Mutating a nanobody against a SWIM zinc finger family protein

The target, a SWIM zinc finger family protein from Lactiplantibacillus plantarum (possibly one domain of it): MDWEDYFPTAIAERGYDYYLQGYVTDLKRTKTQITAMVTGTQDYGVVIDLANGDFHGGACECPYANSHPYCKHMAAVLCQATAADKPASPGLFECGVGP

The starting nanobody binder, numbered sequentially rather than by an antibody scheme: QVQLQESGGGLVQAGGSLRLSCAASGTTFIPFYDGWYRQAPGKERELVAGIFSNGRIYYADSVKSRFTISRDNAKNTVYLQMNSLKPEDTAVYYCAAIYRDYEFEDYWGQGTQVTVSS

Structure prediction before any mutation:
């Protein structure tokens, strides 16, 4: 799933940092959605919508998402979800820095 | 067993309004998230509006300022007020709910048809 092009580079990089710090918990993936909690000053819920297994937008509880379509919490969830999608490739997936 | 039931769909002239309701039964829990989605023929389902249990709200750009999502926790019901309707809003509208209390399982209604004639 390719999602990084939807995000401003700085937002994706902050999301990658959150993923590396282990702030994404309770990740669940269904046919239609990915949900998770992201630790910050408060715990924020994230919902990622999927279309045919591909990123198709989402929403987040954080204040930044009130005025922006994509936030670092969504990027963090996508980093963790796509890291799980790459077990057949032994390389490190580096969200936020591009392929 | 959580069940979601949409109502309020129908045929309306362009520029008109509709109010959709989605009532949840089979639970006393308030969902972590409610979303309204729509799917037009030949297109993929898309998020229209979402509301989180902390009151945070999301709108797709295509409906911002025209649609309003709200939730009545006492009635366990989420609403979508749709104003200034356009033919492009024609779709089946689905509600979805995600419950932290049910390990973030998602539940979906069966959908209600909204048709906007020009």
């Amino acid at each position: 799933m390719d999602w990084e092009d939807y995000f401003p580079t700085a937002i994706a990089e902050r999301g990658y940092d959150y993923y590396l710090q282990g702030y994404v918990t309770d990740l669940k993936r269904t046919k239609t959605q990915i949900t998770a909690m992201v630790t910050g000053t408060q715990d924020y819920g994230v919902v990622i919508d999927l279309a045919n297994g591909d990123f198709h937008g989402g929403a987040c509880e954080c204040p930044y998402a009130n005025s922006h379509p994509y936030c670092k919490h969504m990027a963090a969830v996508l980093c963790q979800a796509t890291a799980a999608d790459k077990p057949a490739s032994p390389g490190l997936f580096e969200c936020g820095v591009g392929p | 067993q959580v069940q979601l039931q949409e109502s309020g769909g129908g045929l309306v002239q362009a520029g008109g309004s509709l109010r959709l309701s989605c009532a949840a039964s089979g639970t006393t829990f308030i969902p972590f998230y409610d979303g309204w989605y729509r799917q037009a023929p030949g297109k993929e389902r898309e998020l229209v509006a979402g509301i989180f249990s902390n009151g945070r709200i999301y709108y797709a750009d295509s409906v911002k300022s025209r649609f309003t999502i709200s939730r009545d926790n006492a009635k366990n019901t989420v609403y979508l007020q749709m104003n200034s309707l356009k033919p492009e809003d024609t779709a089946v509208y689905y509600c979805a709910a995600i419950y932290r209390d049910y390990e973030f399982e998602d539940y979906w209604g069966q959908g209600t048809q909204v048709t906007v004639s020009s």

Every structure and outcome here is a computed prediction, not a measurement.

1. Is F52L, in the binder's CDR2, predicted to help or harm binding? Result: It harms it greatly. F52 lies against target V47, A59, C60 and E61, and with leucine the model finds no reliable way to dock. Leucine is also hydrophobic, but probably cannot cover this patch as a flat ring does.

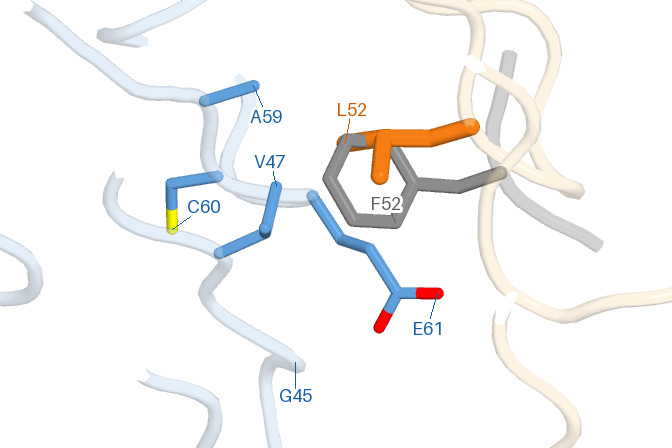
F52L near target V47, A59, C60 and E61, with the old side chain gray, the new one orange and target residues blue. These views use one predicted model apiece and draw its polar contacts as dashes; the description keeps to bonds found in a majority of the models.

2. Is R56T, also in CDR2, expected to enhance or reduce affinity? Result: Neither, so the starting design remains the current lead. Threonine gives up arginine's hydrogen bond to the target E61 backbone and its contact with P63, but still touches E61. The longer reach seems dispensable.

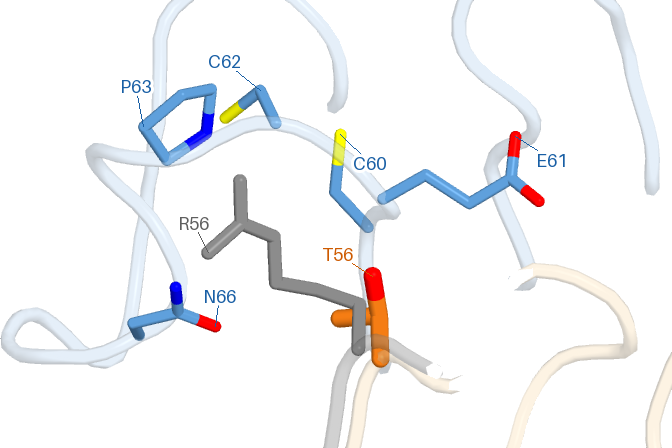
R56T near target E61 and P63.

3. What does Y33A, in CDR1, do to predicted affinity? Result: It lowers it sharply. The tyrosine rests on V47 in a target strand, and the alanine mutant has no dependable binding mode. A methyl group is probably too small to cover that hydrophobic spot.

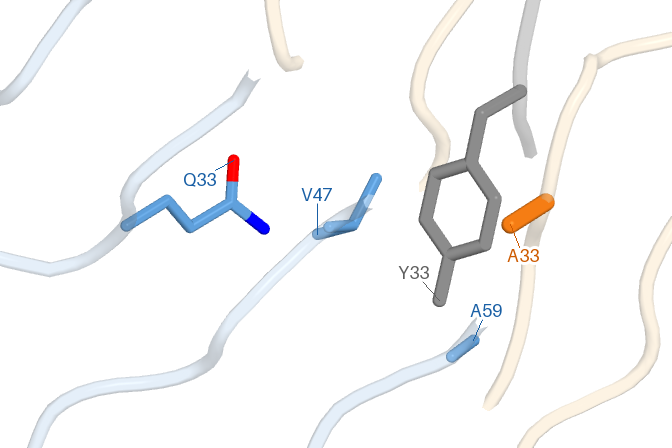
Y33A near target Q33, V47 and A59.

4. Does F104P, in CDR3, undermine the current lead's predicted binding? Result: No, it builds on it, and this mutant becomes the current lead. The side chain leaves target D26 and M37 for K28. Binder R100 gains a salt bridge to target D26, and binder N54 a hydrogen bond to target E61. Binder E105 loses its salt bridge to target K28, and binder E44 its hold on target A51 and N52. Proline may set the loop in a shape that lets R100 pair up.

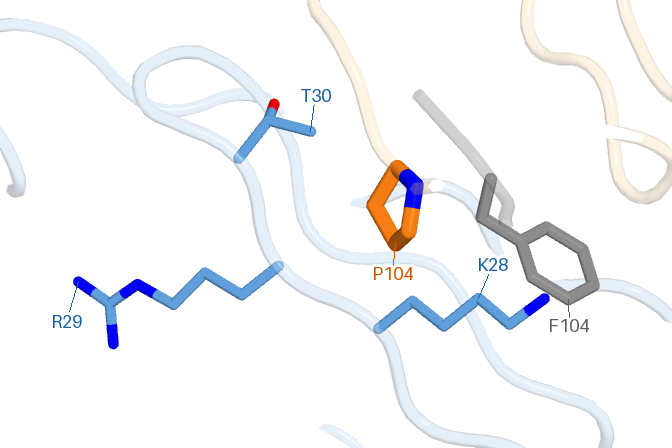
F104P near target K28, R29 and T30, with the old binder laid onto the new pose.

5. Would the Y33P mutant be predicted to bind less well than the current lead? Result: Yes, far less well. No trustworthy complex forms in the model. Like alanine, proline lacks the aromatic ring that covers target V47, and it may also distort CDR1.

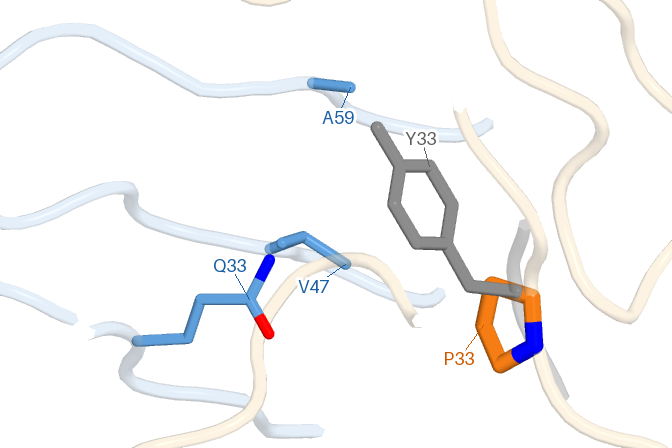
Y33P, laid onto the earlier pose, near target Q33, V47 and A59.

6. Does F52Y help or harm modelled binding? Result: It does great harm. Phenylalanine here touches target G45, V47, A59, C60 and E61, yet adding just a hydroxyl leaves the docking uncertain. The site seems to suit a nonpolar ring with nothing on its tip.

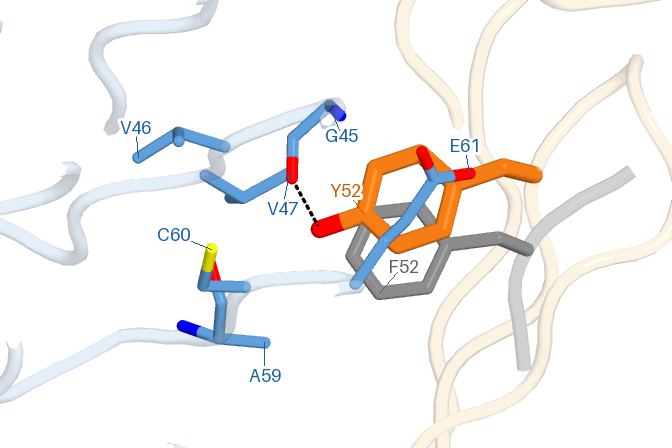
F52Y near target G45, V47, A59, C60 and E61.

7. Are F52S and the CDR3 mutation R100N together expected to enhance or reduce affinity? Result: To reduce it greatly. Serine removes the ring over target V47, asparagine removes the charge that pairs with target D26, and no convincing placement emerges. Earlier losses at position 52 suggest F52S could suffice, so R100N cannot be judged separately.

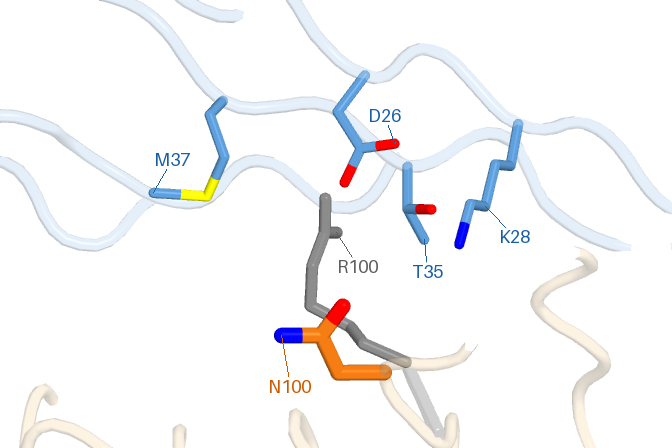
R100N, laid onto the earlier pose, near target D26, K28, T35 and M37.

8. What do Y33F and R56T together do to predicted affinity? Result: They raise it, and both enter the current lead. F33 keeps target V47 and adds A59, while binder F32 gains target T35. T56 again touches target E61 without the backbone hydrogen bond. R56T alone was neutral in the starting design, so Y33F is the likelier contributor, perhaps because a ring without a hydroxyl fits these nonpolar side chains better.

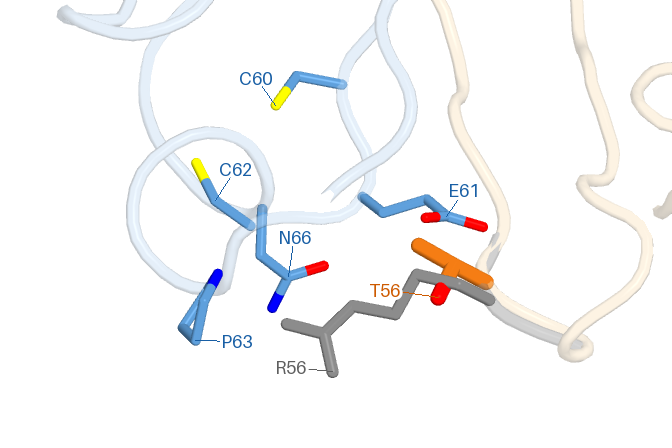
R56T near target E61, C62 and P63.

9. Does F52Y, made on this new lead, undermine its predicted binding? Result: Yes, severely. This time tyrosine docks and hydrogen-bonds to the backbone of target G45, A59 and C60. However, its ring no longer rests on A59, binder F33 also loses that residue, and binder F32 loses target T35. The new polar bonds apparently do not repay the disturbed packing.

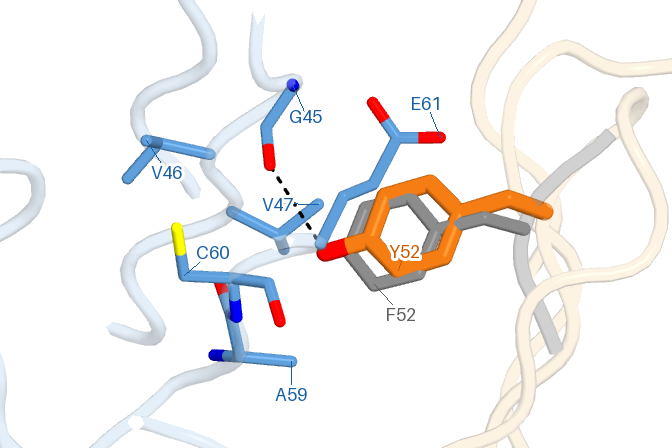
F52Y near target G45, V47, A59 and C60.

10. Would a mutant with P104Y and D106T, both in CDR3, be expected to bind less well than the current lead? Result: Yes, much less well. Y104 only grazes target K28, T35 and M37, and T106 trades target T30 and T32 for Q33. Binder F32, N54 and I98 each lose a contact too. The disruption is widespread, but this mutant cannot say which mutation causes it.

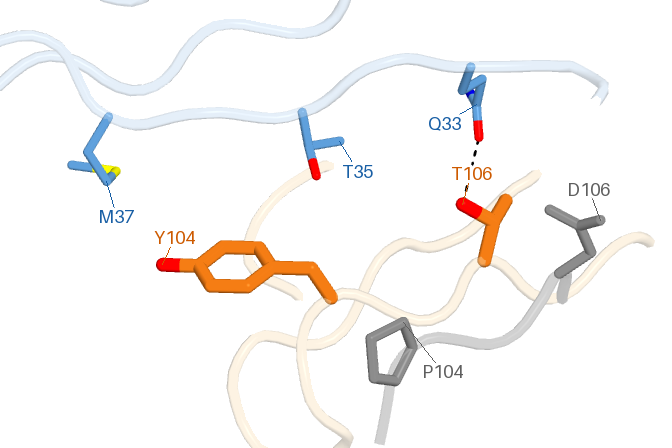
P104Y and D106T near target Q33, T35 and M37, with the old binder laid onto the new pose.

11. Is F32R, in CDR1, predicted to help or harm binding? Result: It harms it badly. Arginine leaves the ring's place on target T35 and G45 for M37, and binder R100 loses its grip on target D26, salt bridge included. A second positive side chain may push R100 aside.

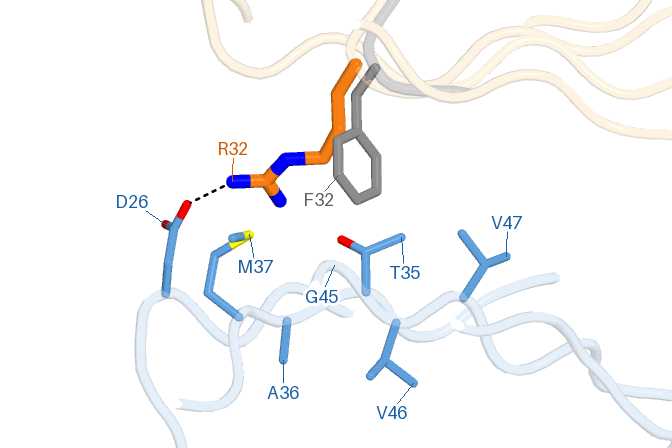
F32R near target D26, T35, M37 and G45.

12. Are F52R and R100V together expected to enhance or reduce affinity? Result: To reduce it steeply. The model cannot settle on a complex. F52R brings charge to the patch around target V47, while R100V removes the bonds to target D26 and T35. Either could be costly, and their shares are unknown.

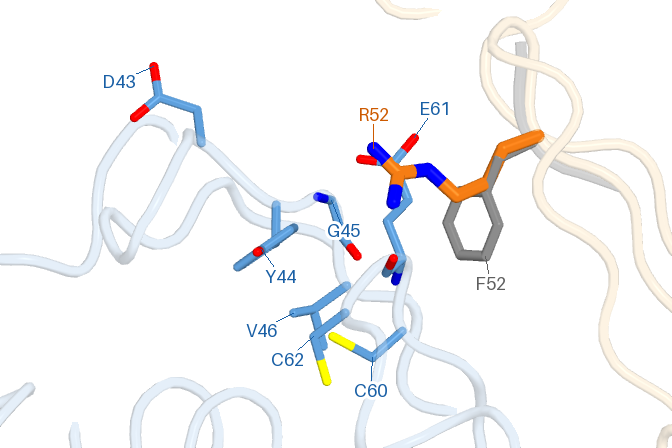
F52R, laid onto the earlier pose, near target G45, C60 and E61.

13. What does N54R, in CDR2, do to predicted affinity? Result: It raises it, and the mutation joins the current lead. Asparagine's hydrogen bond to target E61 becomes a salt bridge, and arginine also reaches the backbone of target D43. A long, positive side chain plausibly suits this acidic edge of the site.

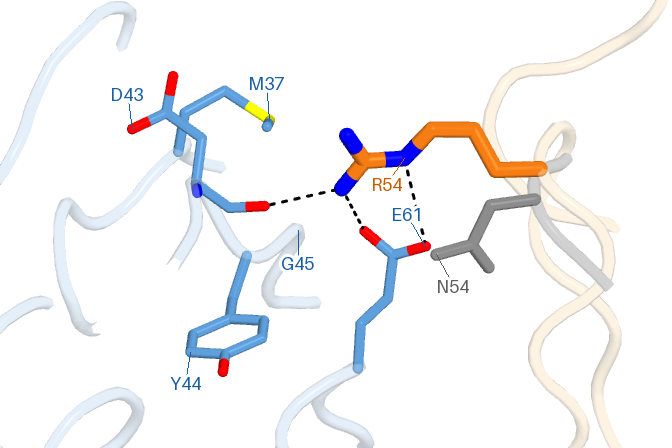
N54R near target D43 and E61.

14. Do F33L and the CDR2 mutation Y58L undermine the current lead's modelled binding? Result: Yes, they weaken it. L33 keeps target V47 but loses A59. L58 keeps target A59 and adds C60, and binder F32 gains target V47. Leucines may cover this surface less fully than rings, though neither mutation is tested alone.

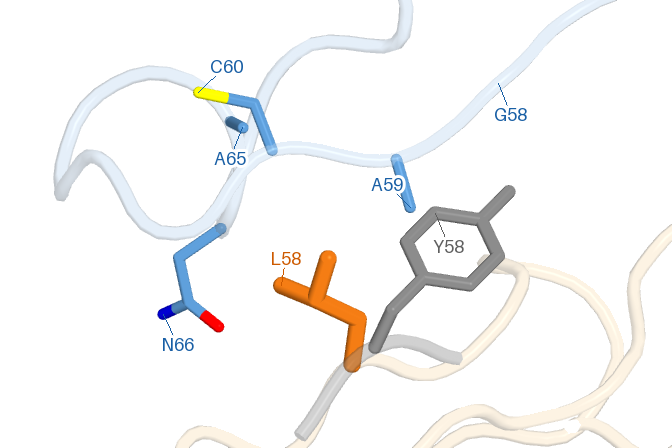
Y58L near target G58, A59 and C60.

15. Would the D106T mutant be predicted to bind less well than the current lead? Result: No, about as well, and the lead keeps D106. Hydrogen bonds to target T30 and T32 give way to one with Q33. Binder P104 loses target K28, while binder F32 and R100 gain contacts. This tolerance points to P104Y as the likelier cause of the loss in mutant 10, although the lead has since changed.

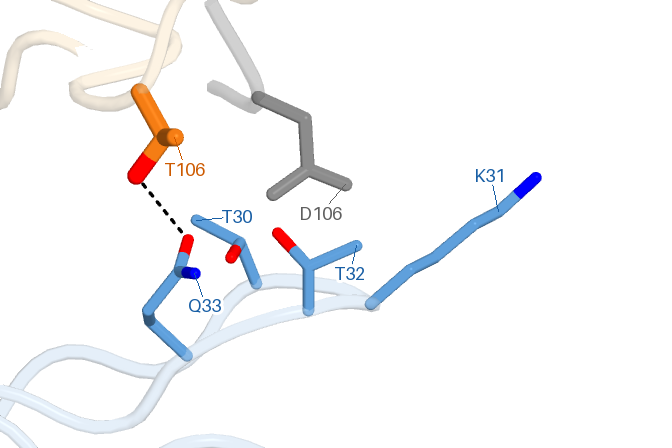
D106T near target T30, T32 and Q33.

16. Do R54W and the CDR3 mutation E105K help or harm predicted binding? Result: They harm it greatly. The binder shifts, neither new side chain holds a stable contact, and binder W108 leaves target T32. Losing R54's bonds to target D43 and E61 is a plausible cause. E105 only brushed target T30, but reversing its charge may matter too.

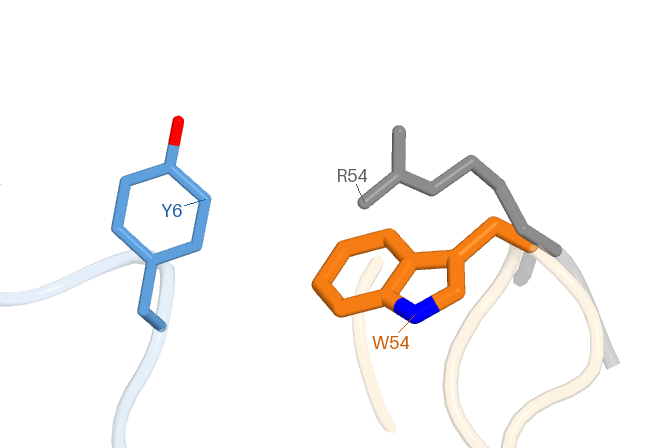
R54W near target Y6, with the old binder laid onto the new pose.

17. Is F52A expected to enhance or reduce affinity? Result: To reduce it drastically. Without the ring spanning target G45, V47 and A59 to E61, no credible docking remains. Even this improved lead appears to depend on that anchor.

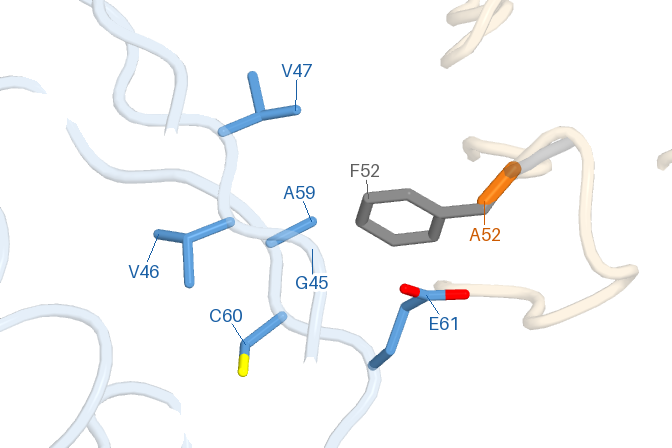
F52A, laid onto the earlier pose, near target G45, V47, A59, C60 and E61.

18. What does I98R, in CDR3, do to predicted affinity? Result: It lowers it. Arginine adds hydrogen bonds to target Q33 and T35 but loses isoleucine's contact with V47, and binder W108 loses target T32. Hydrophobic cover of target V47 seems worth more than the added bonds.

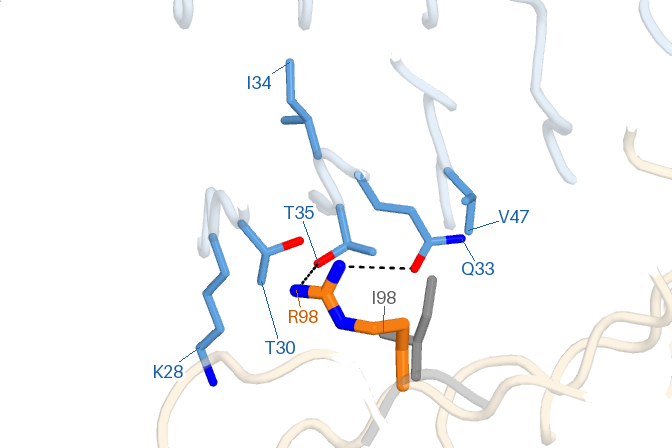
I98R near target Q33, T35 and V47.

The best design overall is mutant 13, which carries Y33F, N54R, R56T and F104P. It has a confidently modelled interface and is predicted to bind far better than the start.

Its sequence: QVQLQESGGGLVQAGGSLRLSCAASGTTFIPFFDGWYRQAPGKERELVAGIFSRGTIYYADSVKSRFTISRDNAKNTVYLQMNSLKPEDTAVYYCAAIYRDYEPEDYWGQGTQVTVSS

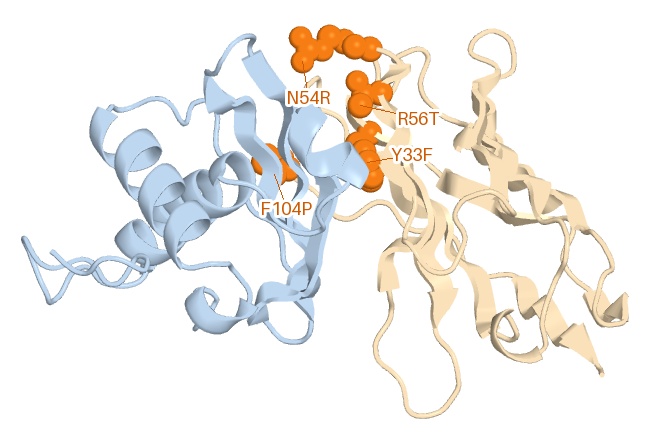
The final complex, with the target pale blue, the binder pale orange and side chains that differ from the start as orange spheres.

What does this target want from a binder? Above all, the predictions favor nonpolar cover of the target strands bearing G45, V47 and A59. Binder position 52 calls for phenylalanine, since every replacement tried, even tyrosine, is heavily penalized. They also favor an aromatic ring at binder 33, probably phenylalanine, with F32 and I98 alongside.

Around that core, they favor arginine at binder 54 for target E61 and the D43 backbone, and proline at binder 104. Binder R100 pairs with target D26 and looks worth keeping, though it is never mutated alone. Binder positions 56 and 106 tolerate threonine.

The predictions argue against shrinking the rings at binder 33 and 52, placing arginine at 32 or 98, and trading hydrophobic packing for extra hydrogen bonds.